Researcher: The target is a hemerythrin-like domain-containing protein from Nocardioides: MTHSMAPLEGVPTVSTGEELSELLRTQHVELRKMLCRLPLLHHAAREDVFLVTRRLLAVHLQLESVLLLPRLGTMPEHFRFDREVEAAEAQGMESIDFDAAQARVGVAFLRHVGLEEALPLTGPLTERERDVVAEALRLWDGSGDVYLGGTWVEMVAAVTEQLADEG

The starting design is a 66-residue minibinder: MFFHKEIRRFLVNAVKDFVRRRESENGEEEREDLEMLLSFFAVEFDDPGIKRLVRRLLRAIERFFR

The predicted pose of the binder on its target:
């Protein structure tokens, strides 16, 4: 059976590092699309899309932190990426400098993707790891459980707490 | 067509920001990252105007960062 994020509602199907790698690649595609869309939006719509993109980024990055850091020993460009997201949220959606901040987020993201997708990720996931993936997929699919209105740091902390509760 | 103006504004501002902020010893890496972003937009938006803009910006970067 060919798997994608859309056909398997609520059922965890990621059981190996290879399958996790494919999930992460799928998330990278979706995030790239959202990041490209932001410059096209009128300022009034930009905040809503930025907040949703930020939530998805937080879920994606925290899933990687929980599962990949123990297996790989390092996470490429996470500190730079965190820095750039914080800088972008500080600019406000109508700021002339928002374009520049958002471009830096885009660069950090593209570099992160390039470095991460080159890393080998193999072998079975533990039951705990599978449960973390299942919760991350629930959060990714747009459940309303994660507060969107806080800062990046607060959002990351909330996502981390949710993923730890499944472990 | 009309997305061209918004994307042009974004990409030009991205280039200006990288040029303005290149004080780092990582200048070659930053140039490569900027070129990656520009090339990505040329592929993602299948539009001849965007592709021409990206080519012009890439040539300007090459001459500037030499």
């Amino acid at each position: 059976m060919t798997h994608s994020m859309a056909p398997l509602e609520g059922v965890p199907t990621v059981s190996t590092g290879e399958e996790l790698s494919e999930l992460l690649r799928t998330q990278h595609v979706e995030l790239r699309k959202m990041l490209c869309r932001l410059p096209l939006l009128h300022h009034a719509a930009r905040e809503d899309v930025f907040l949703v993109t930020r939530r998805l980024l937080a879920v994606h990055l925290q899933l990687e932190s929980v599962l990949l850091l123990p297996r790989l020993g390092t996470m490429p460009e996470h500190f730079r990426f965190d820095r750039e997201v914080e800088a972008a949220e500080a600019q406000g959606m109508e700021s002339i400098d928002f374009d520049a901040a958002q471009a830096r987020v885009g660069v950090a993201f593209l570099r992160h993707v390039g470095l991460e997708e080159a890393l080998p990720l193999t072998g079975p996931l533990t039951e705990r790891e599978r449960d973390v993936v299942a919760e991350a997929l629930r959060l990714w699919d747009g459940s309303g459980d994660v507060y969107l209105g806080g800062t990046w740091v607060e959002m990351v902390a909330a996502v981390t707490e949710q993923l730890a509760d499944e472990g | 067509m009309f997305f061209h103006k918004e994307i042009r504004r974004f990409l030009v501002n991205a280039v200006k920001d990288f040029v303005r902020r290149r004080e780092s010893e990582n200048g070659e890496e930053e140039r490569e990252d900027l070129e990656m972003l520009l090339s990505f937009f040329a592929v993602e938006f299948d539009d001849p105007g965007i592709k021409r803009l990206v080519r012009r910006l890439l040539r300007a970067i090459e001459r500037f960062f030499r």

How does it sit?

Modeller: Every structure and change in binding here is computed, with nothing measured. Binder helix 1 lays F10 against target P39, D99, Q102 and A103, while binder F3, E6, I7 and F45 gather around target L40. Helix 2 covers target C36, V107 and L110 with mostly hydrophobic side chains. Binder D17 and D33 pair with target arginines.

Researcher: Does I7M/F10Y/F45G hurt or help binding?

Modeller: It is predicted to hurt badly. Two binder contacts with target L40 change along with the F10 ring, and no reliable pose emerges. The blame cannot be divided among the three.

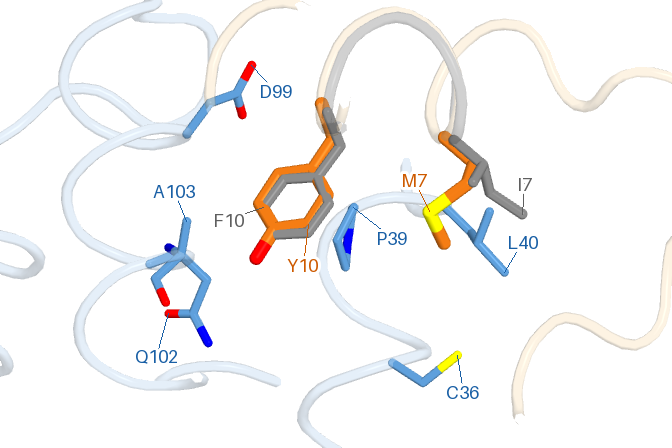
F10Y and I7M near target C36, P39, L40, D99 and A103, with old side chains gray, new ones orange and target residues blue. Throughout, dashed lines are the polar contacts of just the one model drawn; the description keeps to bonds found in a majority of the models.

Researcher: Does L37I make it a weaker binder?

Modeller: No, predicted binding is about unchanged, so the starting design stays the parent sequence. This helix 2 residue trades target A103 and V107 for G106. Binder F18 and E30 gain contacts with target R104, which may compensate.

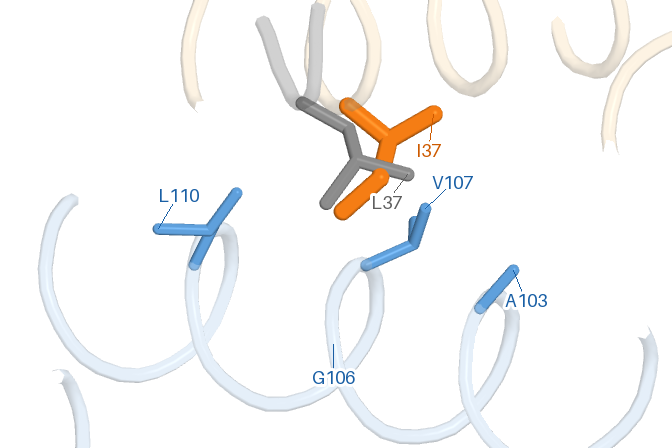
L37I beside target A103, G106, V107 and L110.

Researcher: Is M36L/V43E/F45Y an improvement or a regression?

Modeller: A predicted improvement, and it becomes the parent sequence. On helix 2, Y45 still touches target L40 and adds packing and a backbone hydrogen bond to target C36, a bond phenylalanine has no hydroxyl to make. Binder L36 keeps target L110 but leaves R111, and binder E43 finds no lasting partner.

Elsewhere, binder E6, F18 and E32 gain contacts with target H42, R104 and R111 respectively, while binder N13 loses packing against target D99. The tyrosine is a plausible contributor, but it is not tested alone.

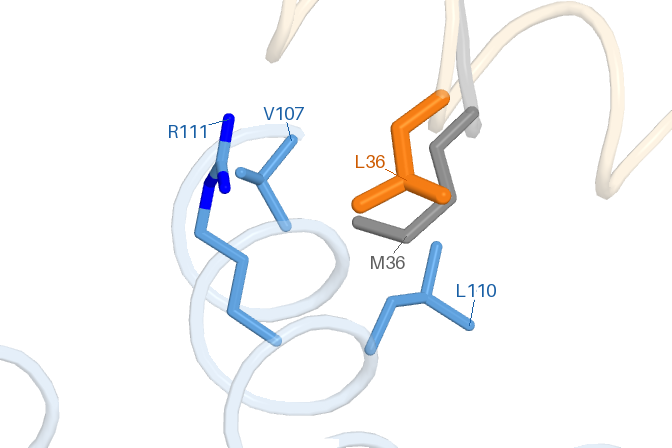
M36L beside target V107, L110 and R111.

Researcher: Is R9H/F10L/E44L going to bind worse?

Modeller: Yes, far worse in the prediction. In the parent sequence, R9 bonds to the backbone of target P39 and pairs with target D99, while binder E44 pairs with target R32. Those side chains go together with the F10 ring, and the variant has no dependable placement.

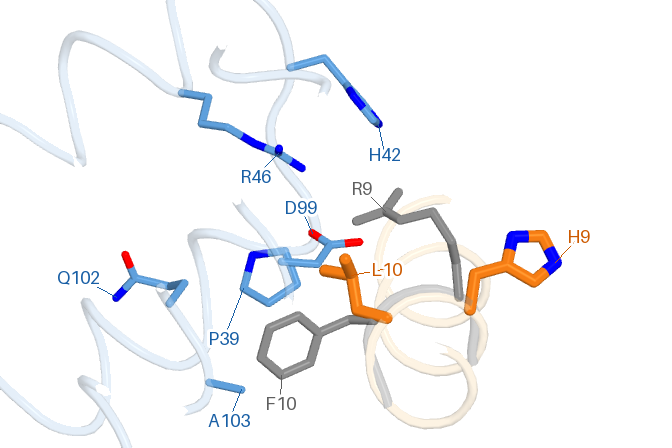
F10L and R9H laid onto the earlier design's pose, near target P39, R46, D99 and A103.

Researcher: Does binding get worse or better with F10L alone?

Modeller: Much worse, the prediction says, again without a trustworthy pose. Leucine is hydrophobic too, but probably cannot span target P39, D99, Q102 and A103 as a flat ring does. This substitution could account for the previous step by itself.

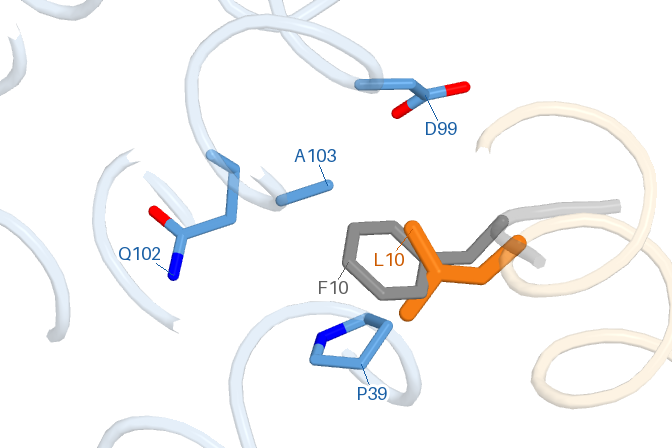
F10L with target P39, D99, Q102 and A103.

Researcher: Can I order D33E without worrying about losing binding?

Modeller: No, binding is expected to drop. On helix 2, glutamate keeps the salt bridges to target R80 and R111 and adds packing against R111, while binder E32 loses its bridge to that arginine. The charge is the same, so the extra length may fit this cluster less well.

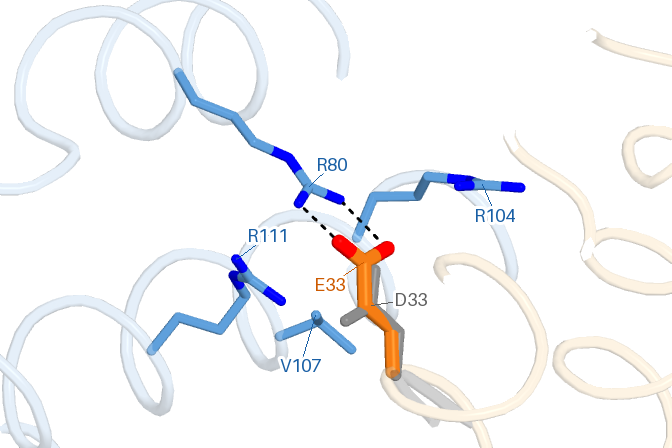
D33E among target R80, R104, V107 and R111.

Researcher: Does F3I hurt or help?

Modeller: It helps predicted binding and joins the parent sequence. Near the start of helix 1, both side chains rest against target L40, so the contacts do not explain the gain.

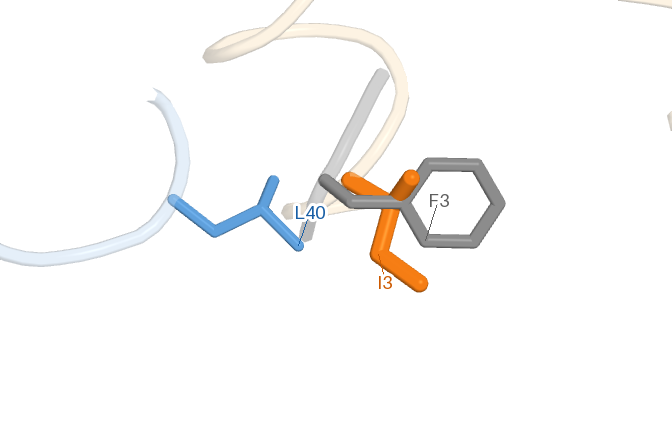
F3I beside target L40.

Researcher: Does R21E weaken binding?

Modeller: No, modelled binding stays about level, and the substitution is not kept. R21 on helix 1 lies against target R104, positive beside positive. Glutamate removes that repulsion but hardly reaches the arginine, so lost packing may cancel the benefit.

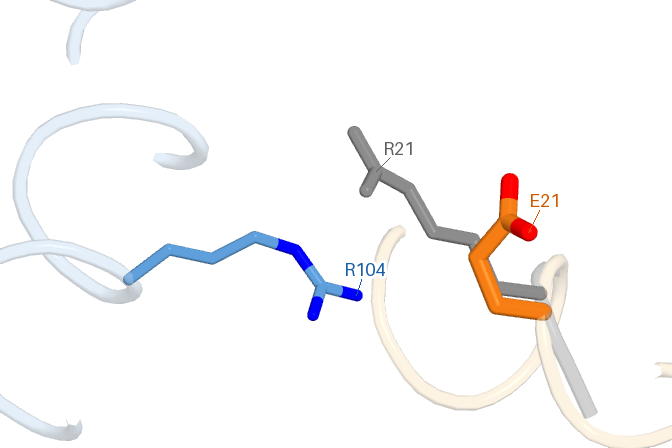
R21E beside target R104.

Researcher: Is F10N an improvement or a regression?

Modeller: A large predicted regression. Asparagine hydrogen-bonds to the backbone of target P39 and still touches D99, but gives up target Q102 and A103. Binder E6 also loses target L40 and H42. Neither the new bond nor added contacts from binder E43 and E44 to target R32 seem to replace the ring's coverage.

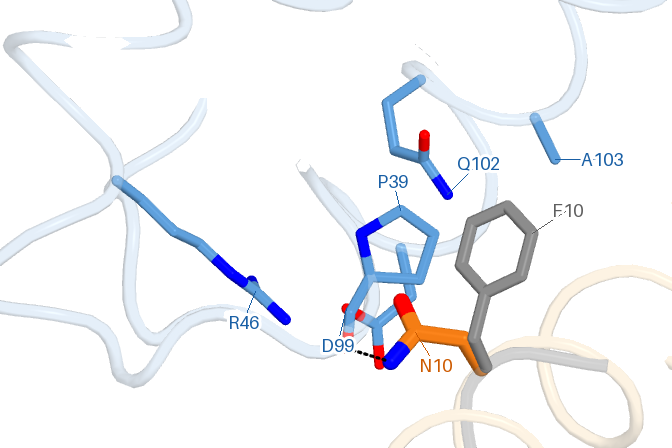
F10N with target P39, R46, D99, Q102 and A103.

Researcher: Is R9Q/N13F/F18Y going to bind worse?

Modeller: Yes, it is computed to be far worse, with no convincing pose. On helix 1, R9 and N13 both make polar bonds to target D99, and binder F18 lies against target R104 and V107. Removing a charge and a hydrogen-bonding partner around that aspartate may be costly, though this step does not separate the causes.

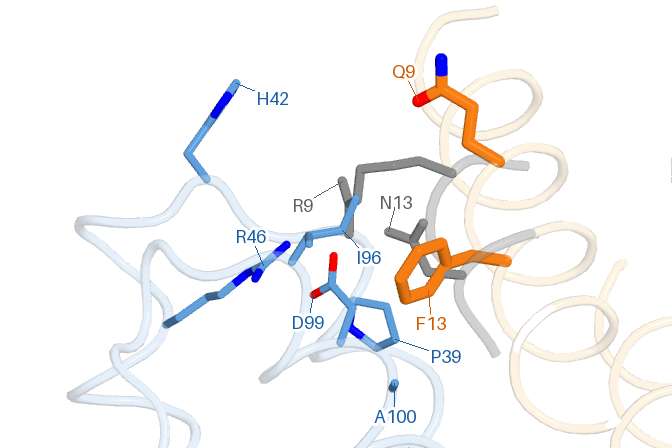
N13F and R9Q near target P39, R46, I96, D99 and A100.

Researcher: Does binding get worse or better with F18W?

Modeller: Worse, by prediction. Tryptophan holds neither of phenylalanine's contacts with target R104 and V107, and binder E30 loses its salt bridge to that arginine. The larger ring may not fit in the same orientation.

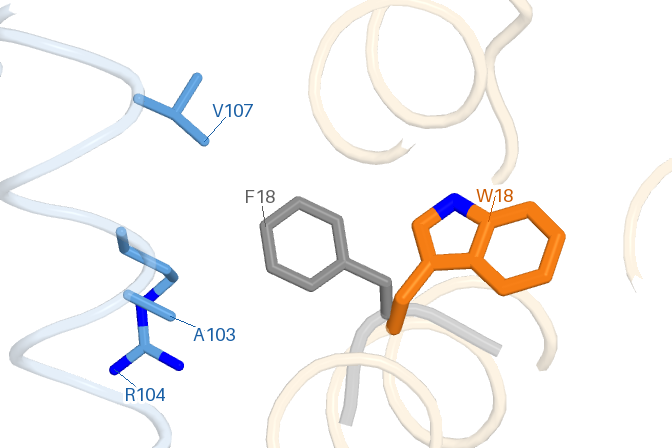
F18W near target A103, R104 and V107.

Researcher: Can I order E44L without losing binding?

Modeller: Yes, binding is expected to hold steady, though the parent sequence keeps E44. Leucine on helix 2 retains target C36 and forfeits the salt bridge to target R32. Binder I3, F18 and E32 also let go of target L40, V107 and R111 respectively, which suggests these contacts are dispensable here.

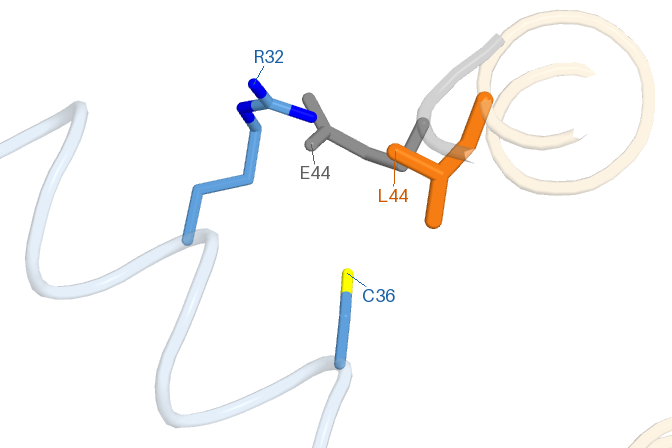
E44L beside target R32 and C36.

Researcher: Does L37M hurt or help?

Modeller: It hurts predicted binding greatly. Methionine keeps target V107 but loses A103. Binder E6 and Y45 come off target L40, and binder F41 off target P39, although binder E44 gains packing against target R32. Isoleucine also leaves target A103 and is tolerated, so a branched side chain may matter more, perhaps by seating helix 2.

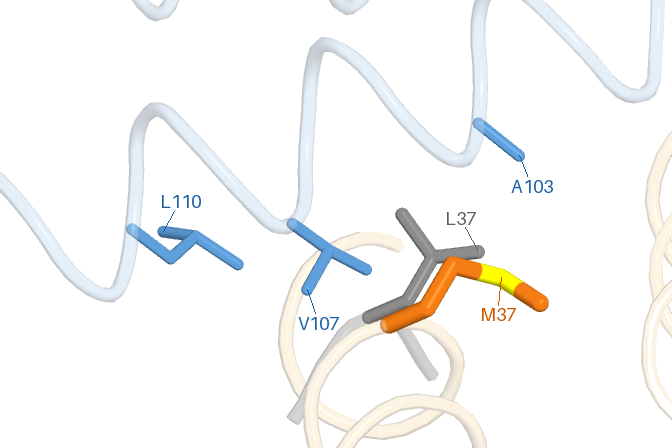
L37M beside target A103, V107 and L110.

Researcher: Does F10V/F18Y/E44L make a weaker binder?

Modeller: Yes, far weaker as modelled, with no credible pose. E44L is neutral alone, and F18Y is not isolated. Given the other substitutions at position 10, the likeliest cause is that valine is too small to cover target P39 and A103 together.

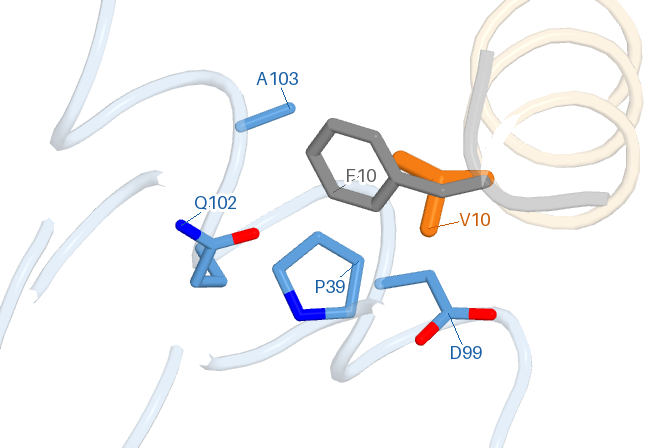
F10V with target P39, D99, Q102 and A103.

Researcher: Is I61V an improvement or a regression?

Modeller: A predicted improvement, carried into the parent sequence. Neither side chain on helix 3 makes lasting contact with the target, and binder F18 loses target V107. The contacts leave the gain unexplained, though the binder's own packing could be involved.

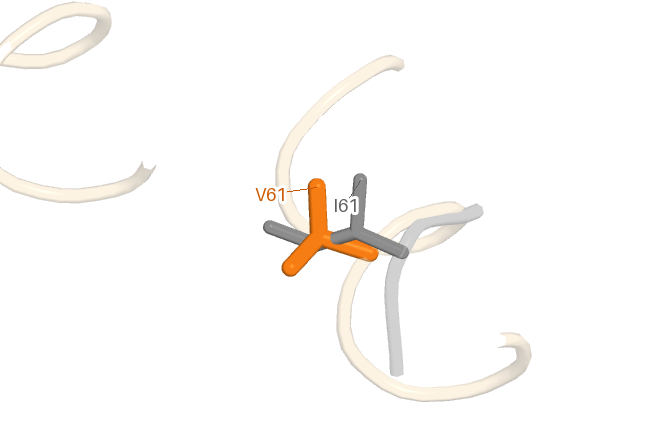
I61V, with no target residue close enough to draw.

Researcher: Is F10Y/R21E/F40M going to bind worse?

Modeller: Yes, predicted binding is worse. Binder Y10 keeps target P39, D99 and A103 and bonds to the A103 backbone, but loses Q102. Binder E21 only grazes target R104, while M40 on helix 2 retains target R32, C36 and L110. Binder E6, N13 and L36 lose some packing, and F18 regains target V107. R21E is neutral alone on an earlier parent sequence, so suspicion falls on the other two without singling out either.

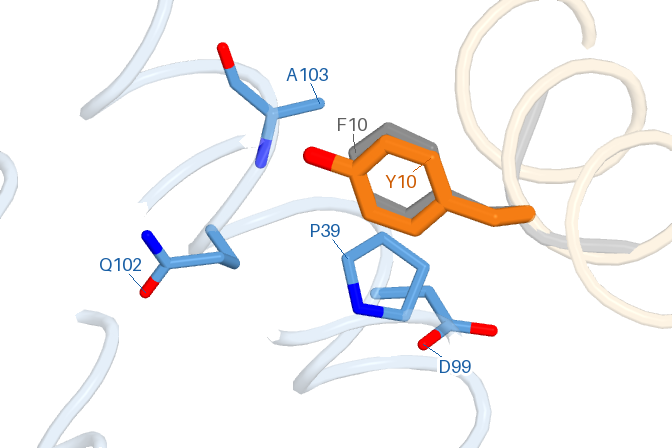
F10Y with target P39, D99, Q102 and A103.

Researcher: Which design is best overall?

Modeller: The one carrying F3I/M36L/V43E/F45Y/I61V, predicted to bind far better than the start, with a confidently modelled interface: MFIHKEIRRFLVNAVKDFVRRRESENGEEEREDLELLLSFFAEEYDDPGIKRLVRRLLRAVERFFR

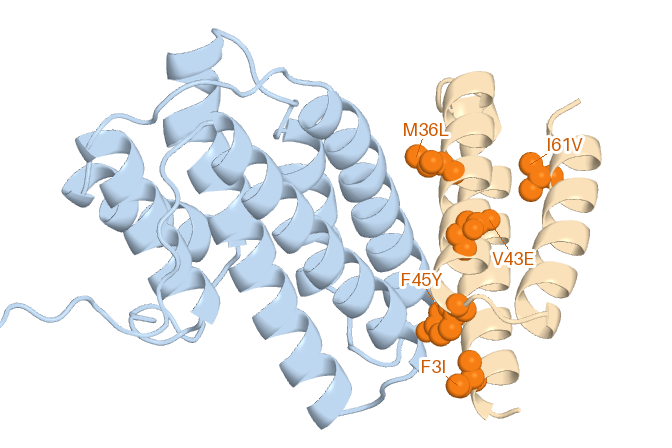
The whole final complex, with the target pale blue, the binder pale orange and side chains that differ from the start as orange spheres.

Researcher: What does this target want from a binder?

Modeller: The predictions favor phenylalanine at binder position 10, spread across target P39, D99, Q102 and A103, and a branched hydrophobic residue, leucine or isoleucine, at binder position 37. They prefer the short acid D33 facing target R80 and R111, and phenylalanine over tryptophan at binder position 18. The best design also keeps R9 and N13 bonded to target D99, though neither is tested alone.

Binder Y45, bonded to the backbone of target C36, is favored as a group with binder L36 and E43. Binder I3 and V61 are each favored for reasons the contacts do not reveal, while positions 21 and 44 tolerate the single substitutions tried. The predictions argue against smaller, nonaromatic residues at binder position 10, methionine at 37, a longer acid at 33 and the bulk of tryptophan at 18.